User: How does a nanobody grip a helical surface where greasy side chains lie among acids and bases? It has to cover the nonpolar patches without stranding a charge. The target is a bacterial HEPN domain protein.

Target sequence: MADIKLVKEWFQYASNDLIIAQHAINDVYPKLLEIACYHCQQSAEKSLKGYLFFKDIEPPKKHDLRLLNSLCLELDKAFEVIRPYCADLTGYGVLTRYPNELDVDEAITKSVLDKAKQVYDFCLMKVSIVEIEMAEKENE

Starting nanobody: QVQLQESGGGLVQAGGSLRLSCAASGSNVSNRIMGWYRQAPGKQREFVAISYLSYREYAGSVKGRFTISRDNAKNTVYLQMNSLEPEDTAVYYCNVVMDMRFYWGQGTQVTVSA

Structure prediction before any mutation:
Amino acid sequence: MADIKLVKEWFQYASNDLIIAQHAINDVYPKLLEIACYHCQQSAEKSLKGYLFFKDIEPPKKHDLRLLNSLCLELDKAFEVIRPYCADLTGYGVLTRYPNELDVDEAITKSVLDKAKQVYDFCLMKVSIVEIEMAEKENE
Amino acid sequence: QVQLQESGGGLVQAGGSLRLSCAASGSNVSNRIMGWYRQAPGKQREFVAISYLSYREYAGSVKGRFTISRDNAKNTVYLQMNSLEPEDTAVYYCNVVMDMRFYWGQGTQVTVSA
Repeated sequence: MADIKLVKEWFQYASNDLIIAQHAINDVYPKLLEIACYHCQQSAEKSLKGYLFFKDIEPPKKHDLRLLNSLCLELDKAFEVIRPYCADLTGYGVLTRYPNELDVDEAITKSVLDKAKQVYDFCLMKVSIVEIEMAEKENE
Repeated sequence: QVQLQESGGGLVQAGGSLRLSCAASGSNVSNRIMGWYRQAPGKQREFVAISYLSYREYAGSVKGRFTISRDNAKNTVYLQMNSLEPEDTAVYYCNVVMDMRFYWGQGTQVTVSA
């Protein structure tokens, strides 16, 4: 049986990454676009791992979103739908050693954030607790 | 914020059909997860159907009888319900998942008489 408390923690941490990414784009001057993209990748990673834990599978200690998505695909072919997002996000999982090395602008970063949010939303939807408990949270 | 309005519920005899509509306003939902859930008296809300991009999924109890579809130009999702049974009687809720949140409509009553 899945440890529901652990699963909720993974999704909470994934949500925190998206909140930080949003603030790095909107509320910080100068904008921290590379850091925002990093947290977008981190959110997707934690979301996929949260789903794997929900299925009683310990995820590998890897940052490769293509690998994590392929493990989810073995359990549920619906994960094909987010494969392009995982491919696009996976490269942001490492902060560069040098400032401004990533070639991102604000438009690219907002697109990256939207893709990460969609990965999060998809994984959360697939977790069965979501249908009831997410409804309760949205009403609070 | 997105707002959802369901319509199309009503009373129908067993074997009949209904088409539910859920119009979204305030945000474009074309690339968002949208779904239908239902709640019968004294029961928990249960999944009925989900639409996300090319992906469609149905609860086992409605597969083959219900079809979810979208009209992105109208920012609307539909549930075509055929071969209705008394067990389908419930309040049907539309939802959308976006920006890490679930948004729900107020529901539309479907009543299937024997």

Model: Numbering runs sequentially along each chain, without an antibody scheme. All structures and binding outcomes here are predictions, with no affinity measurements behind them.

The nanobody's Ile33, Ile50, Tyr52 and Tyr55 cover a nonpolar patch formed by target Ala78, Val81, Phe122 and Met125. Its Arg32, Glu57 and Asp99 form salt bridges with target Asp114, Lys126 and Lys117, respectively. This design is the initial template, the best so far, against which a mutant is judged. Substitutions are always in the nanobody.

User: What happens with E57D+D99K?

Model: This mutant is a much poorer predicted binder. Asp57 has less reach toward target Lys126, and Lys99 puts a positive charge where an acid paired with target Lys117. Both salt bridges are plausibly at risk, but the mutant has no reliable placement to inspect.

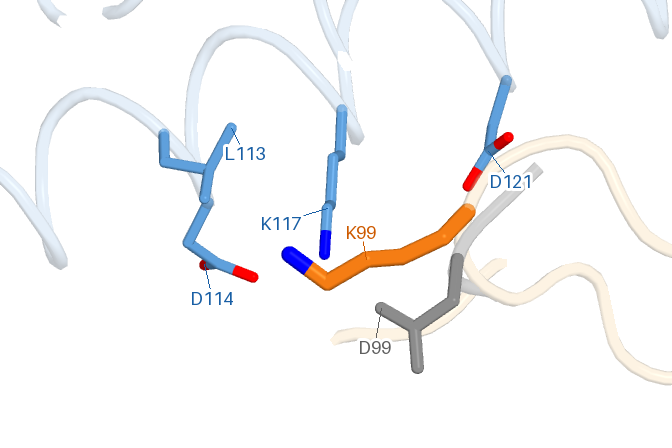
D99K laid onto the template's pose near target Asp114, Lys117 and Asp121, with the old side chain gray, the new one orange and target residues blue. Throughout, dashed lines are the polar contacts of just the one model drawn; only those that persist from model to model count as bonds in the text.

User: And Y52P+D99E?

Model: The pair is predicted to diminish binding sharply, leaving no dependable pose. Tyr52 rests against target Val81 and Phe122 and hydrogen-bonds to Gln118, a double role that proline is unlikely to fill. Glu99 keeps the charge but lengthens the side chain.

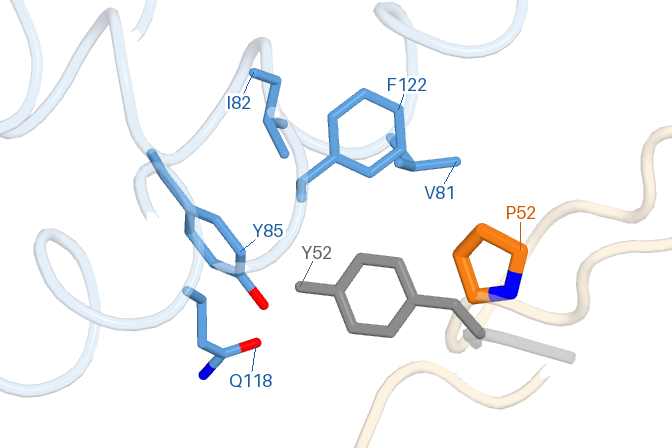
Y52P beside target Val81, Gln118 and Phe122.

User: What about I33V+Y52R+E57F+F102K?

Model: The modelled interface deteriorates severely, and the docking becomes uncertain. Val33 offers less bulk to target Asp121, Phe122 and Met125, Arg52 brings charge to the nonpolar patch, and Phe57 cannot form a salt bridge with target Lys126. The replaced Phe102 has no stable contact to lose.

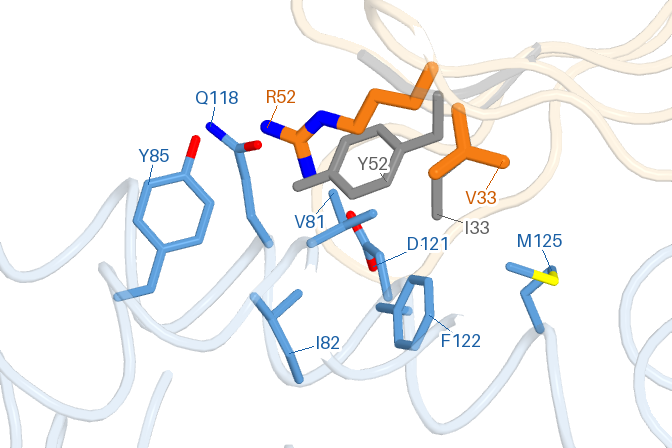
Y52R and I33V laid onto the template's pose near target Val81, Phe122 and Met125.

User: How does L53R+Y55V+E57T+F102L fare?

Model: It is expected to reduce affinity greatly. The nanobody's Leu53 and Tyr55 both touch target Val81, while Tyr55 and Glu57 both engage target Lys126. These substitutions probably weaken that cover and remove the lysine's partners, although no trustworthy pose confirms it.

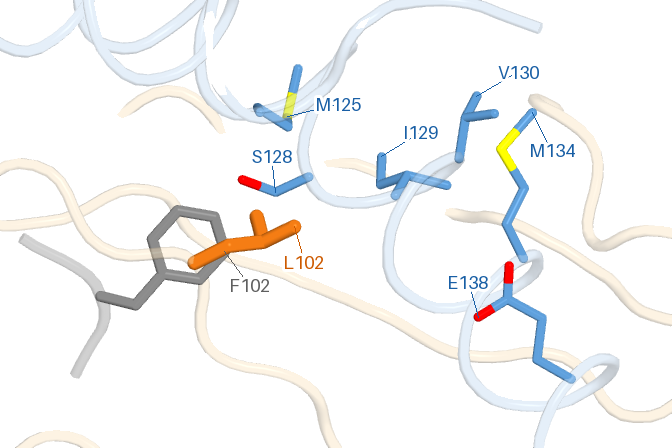
F102L near target Val130, Met134 and Glu138.

User: What does I50L+Y52H+V97Y+F102V do?

Model: It is predicted to be very harmful, with no settled binding mode. Leu50 reshapes the contact with target Met125, His52 offers the patch a smaller, more polar ring, and Tyr97 may crowd target Asp121. Their effects cannot be separated.

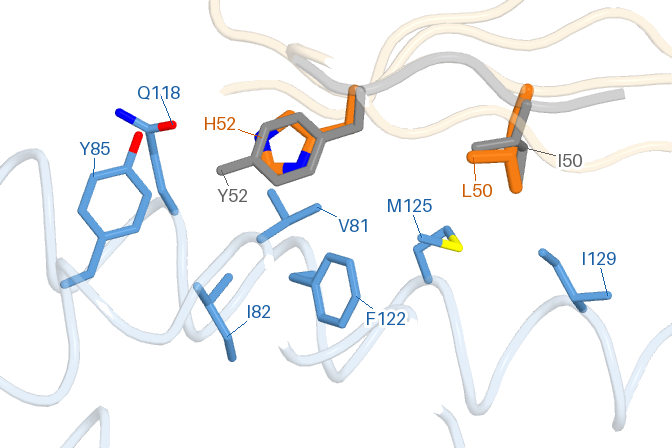
Y52H and I50L near target Val81, Phe122 and Met125.

User: And M98K alone?

Model: That gives a poorer predicted binder, with an uncertain pose. Met98 only grazes target Asp121, and a lysine might seem a natural partner for that acid. The contacts do not explain the loss.

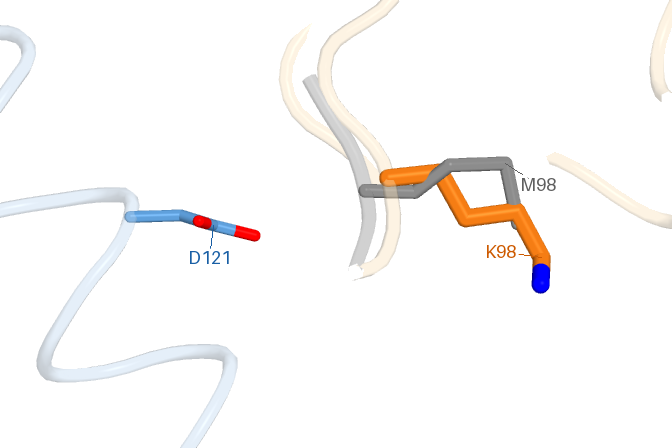
M98K beside target Asp121.

User: What about M98K+M100A+R101K+F102E?

Model: Together they are predicted to diminish binding greatly, and no clear pose emerges. Ala100 gives up the long side chain lying against target Ser15, Leu18 and Tyr120, and Glu102 adds a charge. Arg101 only brushes target Glu138. Since M98K is unfavorable alone, it may account for part of the decline.

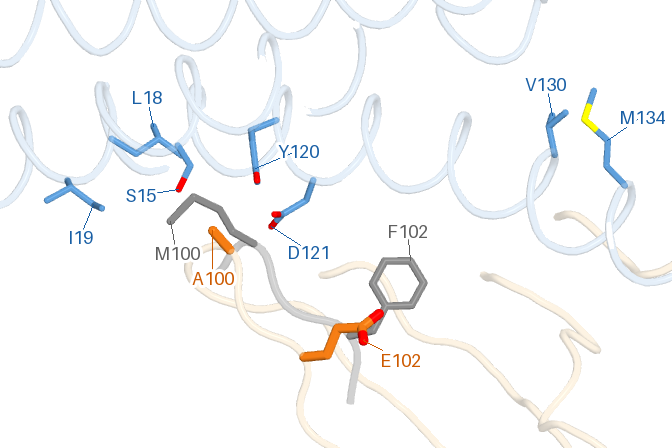
M100A and F102E near target Leu18, Tyr120 and Val130.

User: How about Y52R+L53F+S54G+D99Y?

Model: The modelled interface deteriorates badly, with no reliable placement. The nanobody's residues 52 to 54 all lie by target Val81, and here they gain charge, bulk and flexibility, respectively. Tyr99 also forfeits the salt bridge to target Lys117. Any of these could contribute.

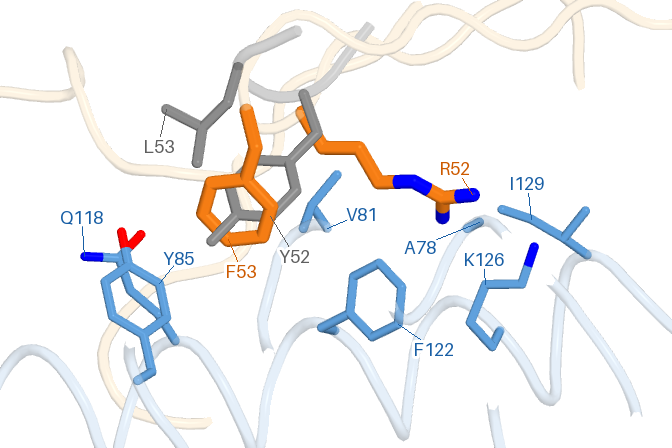
Y52R and L53F near target Val81, Tyr85 and Phe122.

User: What comes of R101K+F102L?

Model: This mutant is a much better predicted binder and becomes the template. Lys101 loses arginine's faint touch on target Glu138, and Leu102, like the phenylalanine, holds no lasting contact. Elsewhere, the nanobody's Tyr55 now reaches target Met125, while its Asp99 comes near the like-charged target Asp114.

The contacts hardly explain so large a gain, though the CDR3 loop may sit more comfortably. Each substitution also appears in an unfavorable mutant above, so a combination says little about its individual members.

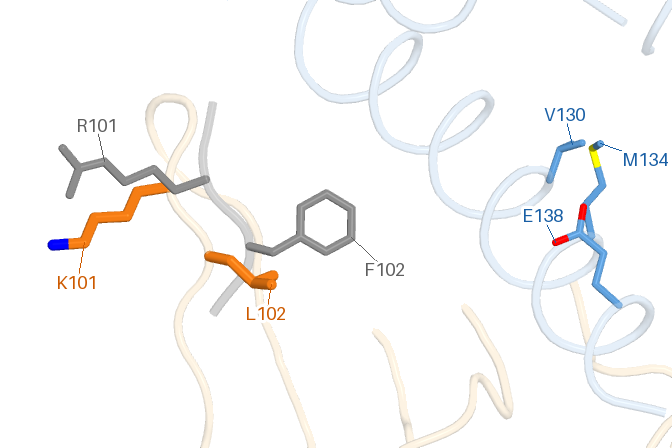
F102L and R101K near target Val130, Met134 and Glu138.

User: From that template, what does I50G+Y52F+D99E+M100L do?

Model: It is expected to reduce affinity steeply, and the pose is unresolved. Gly50 removes the side chain touching target Met125 and Ile129, and Phe52 lacks the hydroxyl suited to bonding with target Gln118. Glu99 and Leu100 keep their chemical character but change shape, beside target Lys117 and Tyr120 respectively.

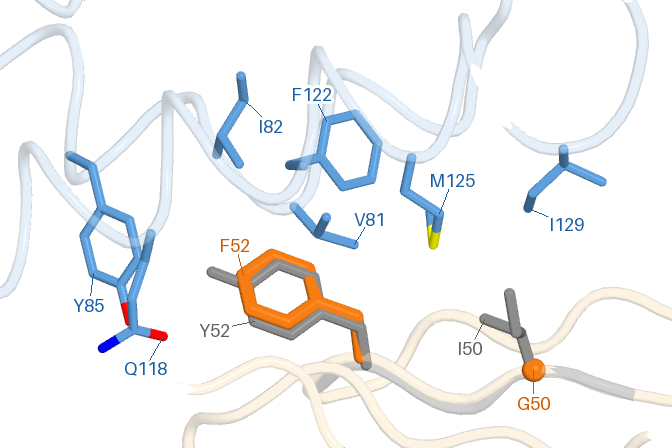
Y52F and I50G near target Gln118, Met125 and Ile129.

User: And N31S+Y52I+Y55E+M100W?

Model: That set is predicted to be highly harmful, with no convincing docking. Both tyrosine rings leave the patch around target Val81 and Phe122, and Glu55 may pay a price for burying charge there. Ser31 shortens a side chain touching target Gln118, while Trp100 demands more room by target Leu18 and Tyr120.

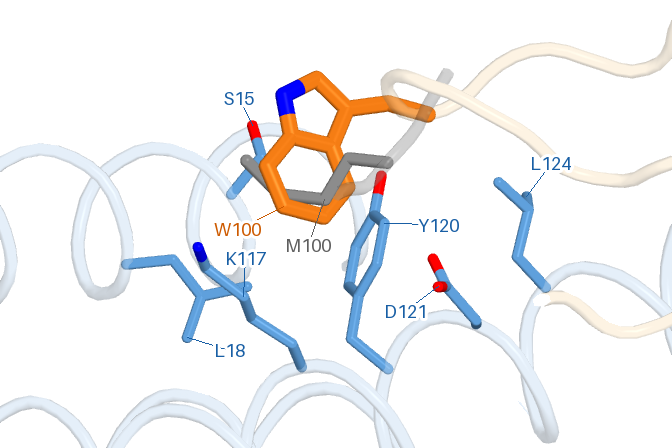
M100W near target Ser15, Leu18 and Tyr120.

User: What about I50R+Y55F+M100G+L102M?

Model: The modelled interface improves, so this becomes the template. Arg50 still lies against target Met125 and adds a salt bridge to Glu131, a fitting job for a long carbon stalk with a charged tip. Phe55 gives up the hydrogen bond to target Lys126 but nestles against that residue, Ala78, Val81 and Met125.

Gly100 loses methionine's side-chain contacts, yet its backbone hydrogen-bonds to target Asp121, as the backbone of the nanobody's Asp99 now does too. Met102 reaches target Val130. The pose also shifts, taking Asp99 away from target Asp114. No single substitution can be given the credit.

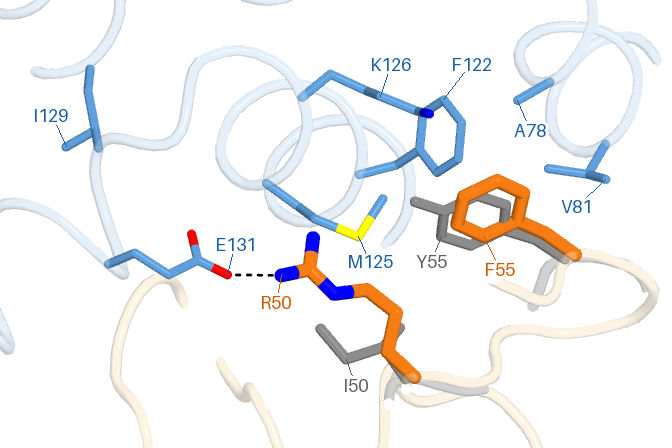
Y55F and I50R near target Val81, Met125, Lys126 and Glu131.

User: How does N31H+L53W compare?

Model: It is a far poorer predicted binder, lacking a dependable pose. Asn31 touches target Gln118, and Leu53 skims target Val81, Tyr85 and Gln118. Two rings may crowd this edge, although such modest contacts leave the cause unclear.

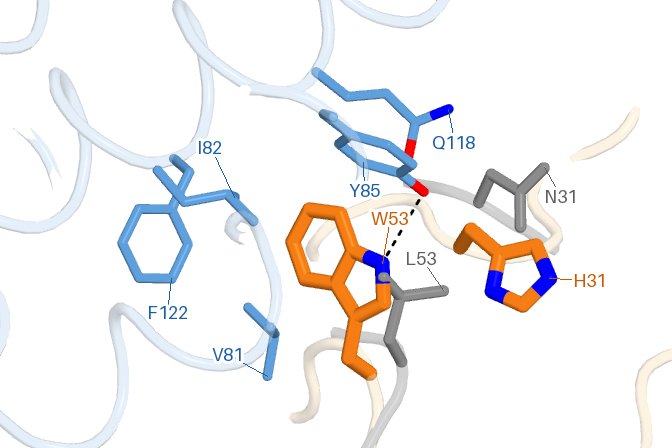
L53W and N31H near target Val81, Tyr85 and Gln118.

User: What does V97I do?

Model: It is predicted to boost binding and is carried into the template. Valine touches only target Asp121, whereas isoleucine also reaches Met125 and Val130. The extra carbon probably fills a small nonpolar gap. The nanobody's Tyr52 loses some packing against target Gln118 but keeps its hydrogen bond. Here the gain belongs to one substitution.

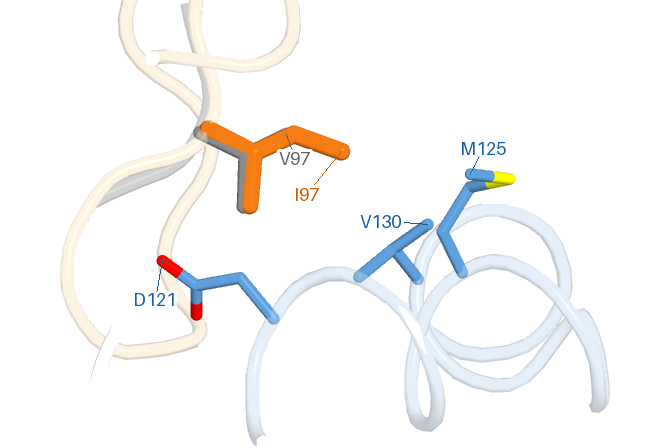
V97I among target Asp121, Met125 and Val130.

User: And R32D+I97T?

Model: This is expected to reduce affinity drastically, and the placement becomes unreliable. Asp32 faces target Asp114 with a like charge where arginine makes a salt bridge. Thr97 is smaller and more polar than isoleucine, probably a worse match for target Met125 and Val130.

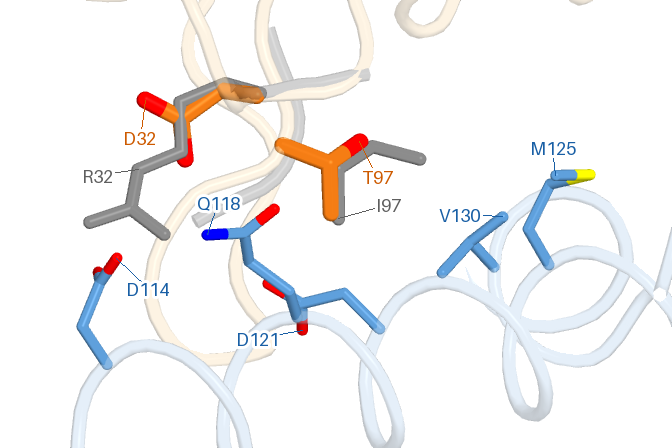
I97T and R32D laid onto the template's pose near target Asp114, Met125 and Val130.

User: What about N31Q+I33V+Y52T+I97R?

Model: The modelled interface deteriorates greatly, with no clear binding mode. Val33 and Thr52 offer less surface to the target's nonpolar patch. Arg97 might pair with target Asp121, but would bring charge against Met125 and Val130. Gln31 lengthens a residue in only glancing contact with target Tyr85 and Gln118.

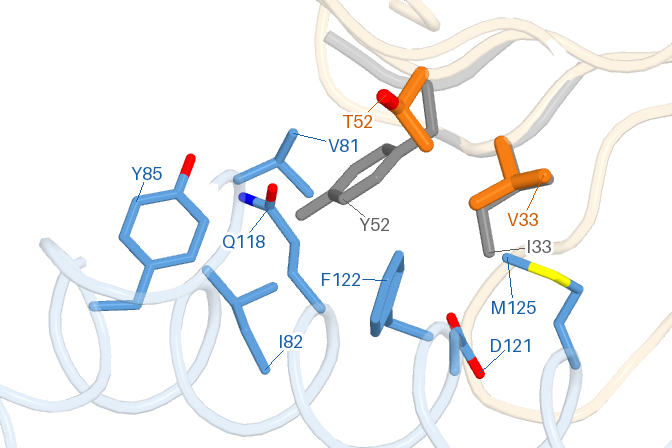
Y52T and I33V laid onto the template's pose near target Val81, Phe122 and Met125.

User: How does R32K+L53E+I97F+D99Q turn out?

Model: It is a much poorer predicted binder, although its contacts look reasonable. Lys32 keeps the salt bridge to target Asp114, Glu53 hydrogen-bonds to target Tyr85, and Phe97 adds target Leu124 to isoleucine's partners. The nanobody's Asn31 also gains a hydrogen bond to target Asp114.

Gln99 keeps its backbone bond to target Asp121 and removes the like charge beside it, but loses the salt bridge to Lys117. That loss or a strained fit of Phe97 could matter. Added contacts evidently do not guarantee a better prediction.

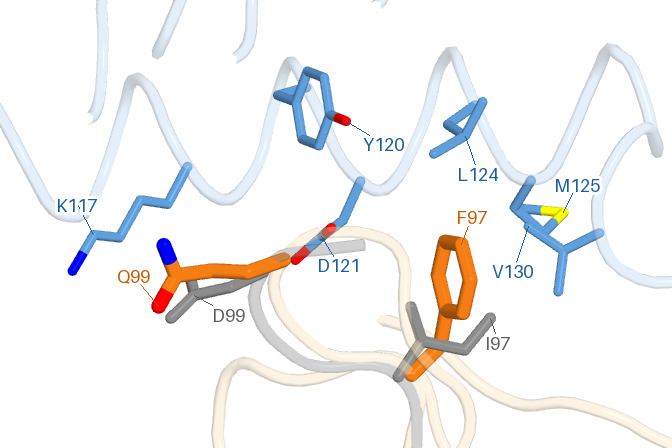
I97F and D99Q near target Lys117, Asp121, Leu124 and Met125.

User: And N31R+R32Q+S54K+I97N?

Model: These are predicted to be strongly harmful, leaving the docking in doubt. Gln32 cannot form a salt bridge with target Asp114, and Asn97 sets a polar amide against target Met125 and Val130. Arg31 and Lys54 add long, charged side chains at lightly touching positions near target Tyr85 and Val81.

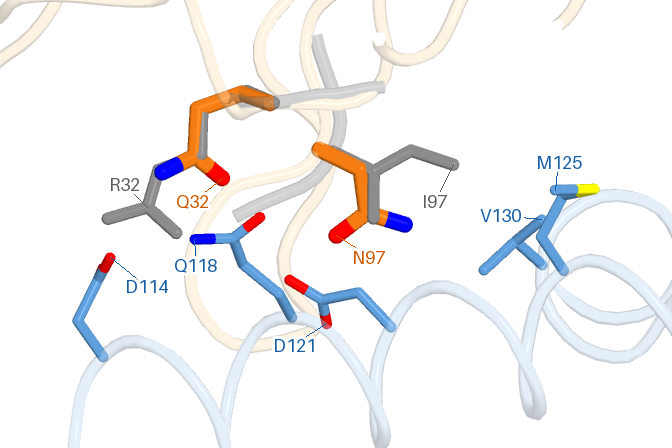
I97N and R32Q laid onto the template's pose near target Asp114, Met125 and Val130.

User: Which design comes out best overall?

Model: The template carrying I50R+Y55F+V97I+M100G+R101K+F102M, a far better predicted binder than the starting nanobody, with a confidently modelled interface.

Final sequence: QVQLQESGGGLVQAGGSLRLSCAASGSNVSNRIMGWYRQAPGKQREFVARSYLSFREYAGSVKGRFTISRDNAKNTVYLQMNSLEPEDTAVYYCNVIMDGKMYWGQGTQVTVSA

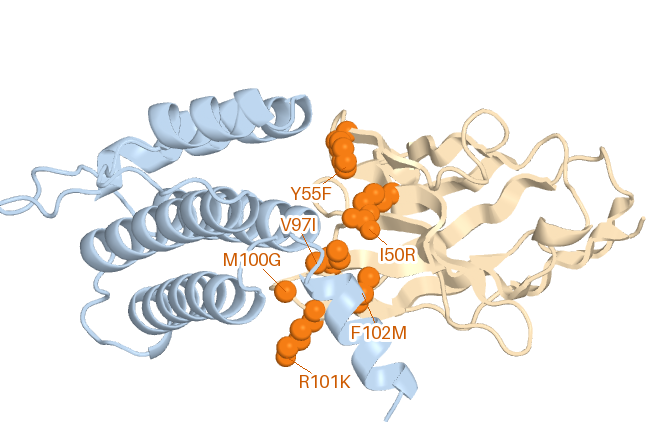
The whole final complex, with the target pale blue, the nanobody pale orange and side chains that differ from the start as orange spheres.

User: What does this target want from a binder?

Model: The predictions favor close nonpolar cover of target Val81, Phe122, Met125 and Val130. The nanobody supplies it with isoleucines at 33 and 97, aromatic rings at 52 and 55, and methionine at 102. Isoleucine over valine at 97 is the only gain traced to one substitution. Tyr52 also hydrogen-bonds to target Gln118, and every mutant replacing it fares much worse, though always with other changes.

Around that core, they favor complementary charges: nanobody Arg32 with target Asp114, Arg50 with Glu131, and Asp99 with Lys117. The nanobody's backbone at 99 and 100 bonds to target Asp121, with glycine sufficient at 100. Its framework contributes too, with Tyr37 bonding to target Glu131, Gln44 bonding to target Asn139, and Trp104 resting on target Met134.

The predictions disfavor lysine at 98 and, less certainly because the substitutions come in groups, losing the charge at 32, replacing Asp99 or Tyr52, shrinking Ile33, or putting polar or bulky aromatic side chains at 97.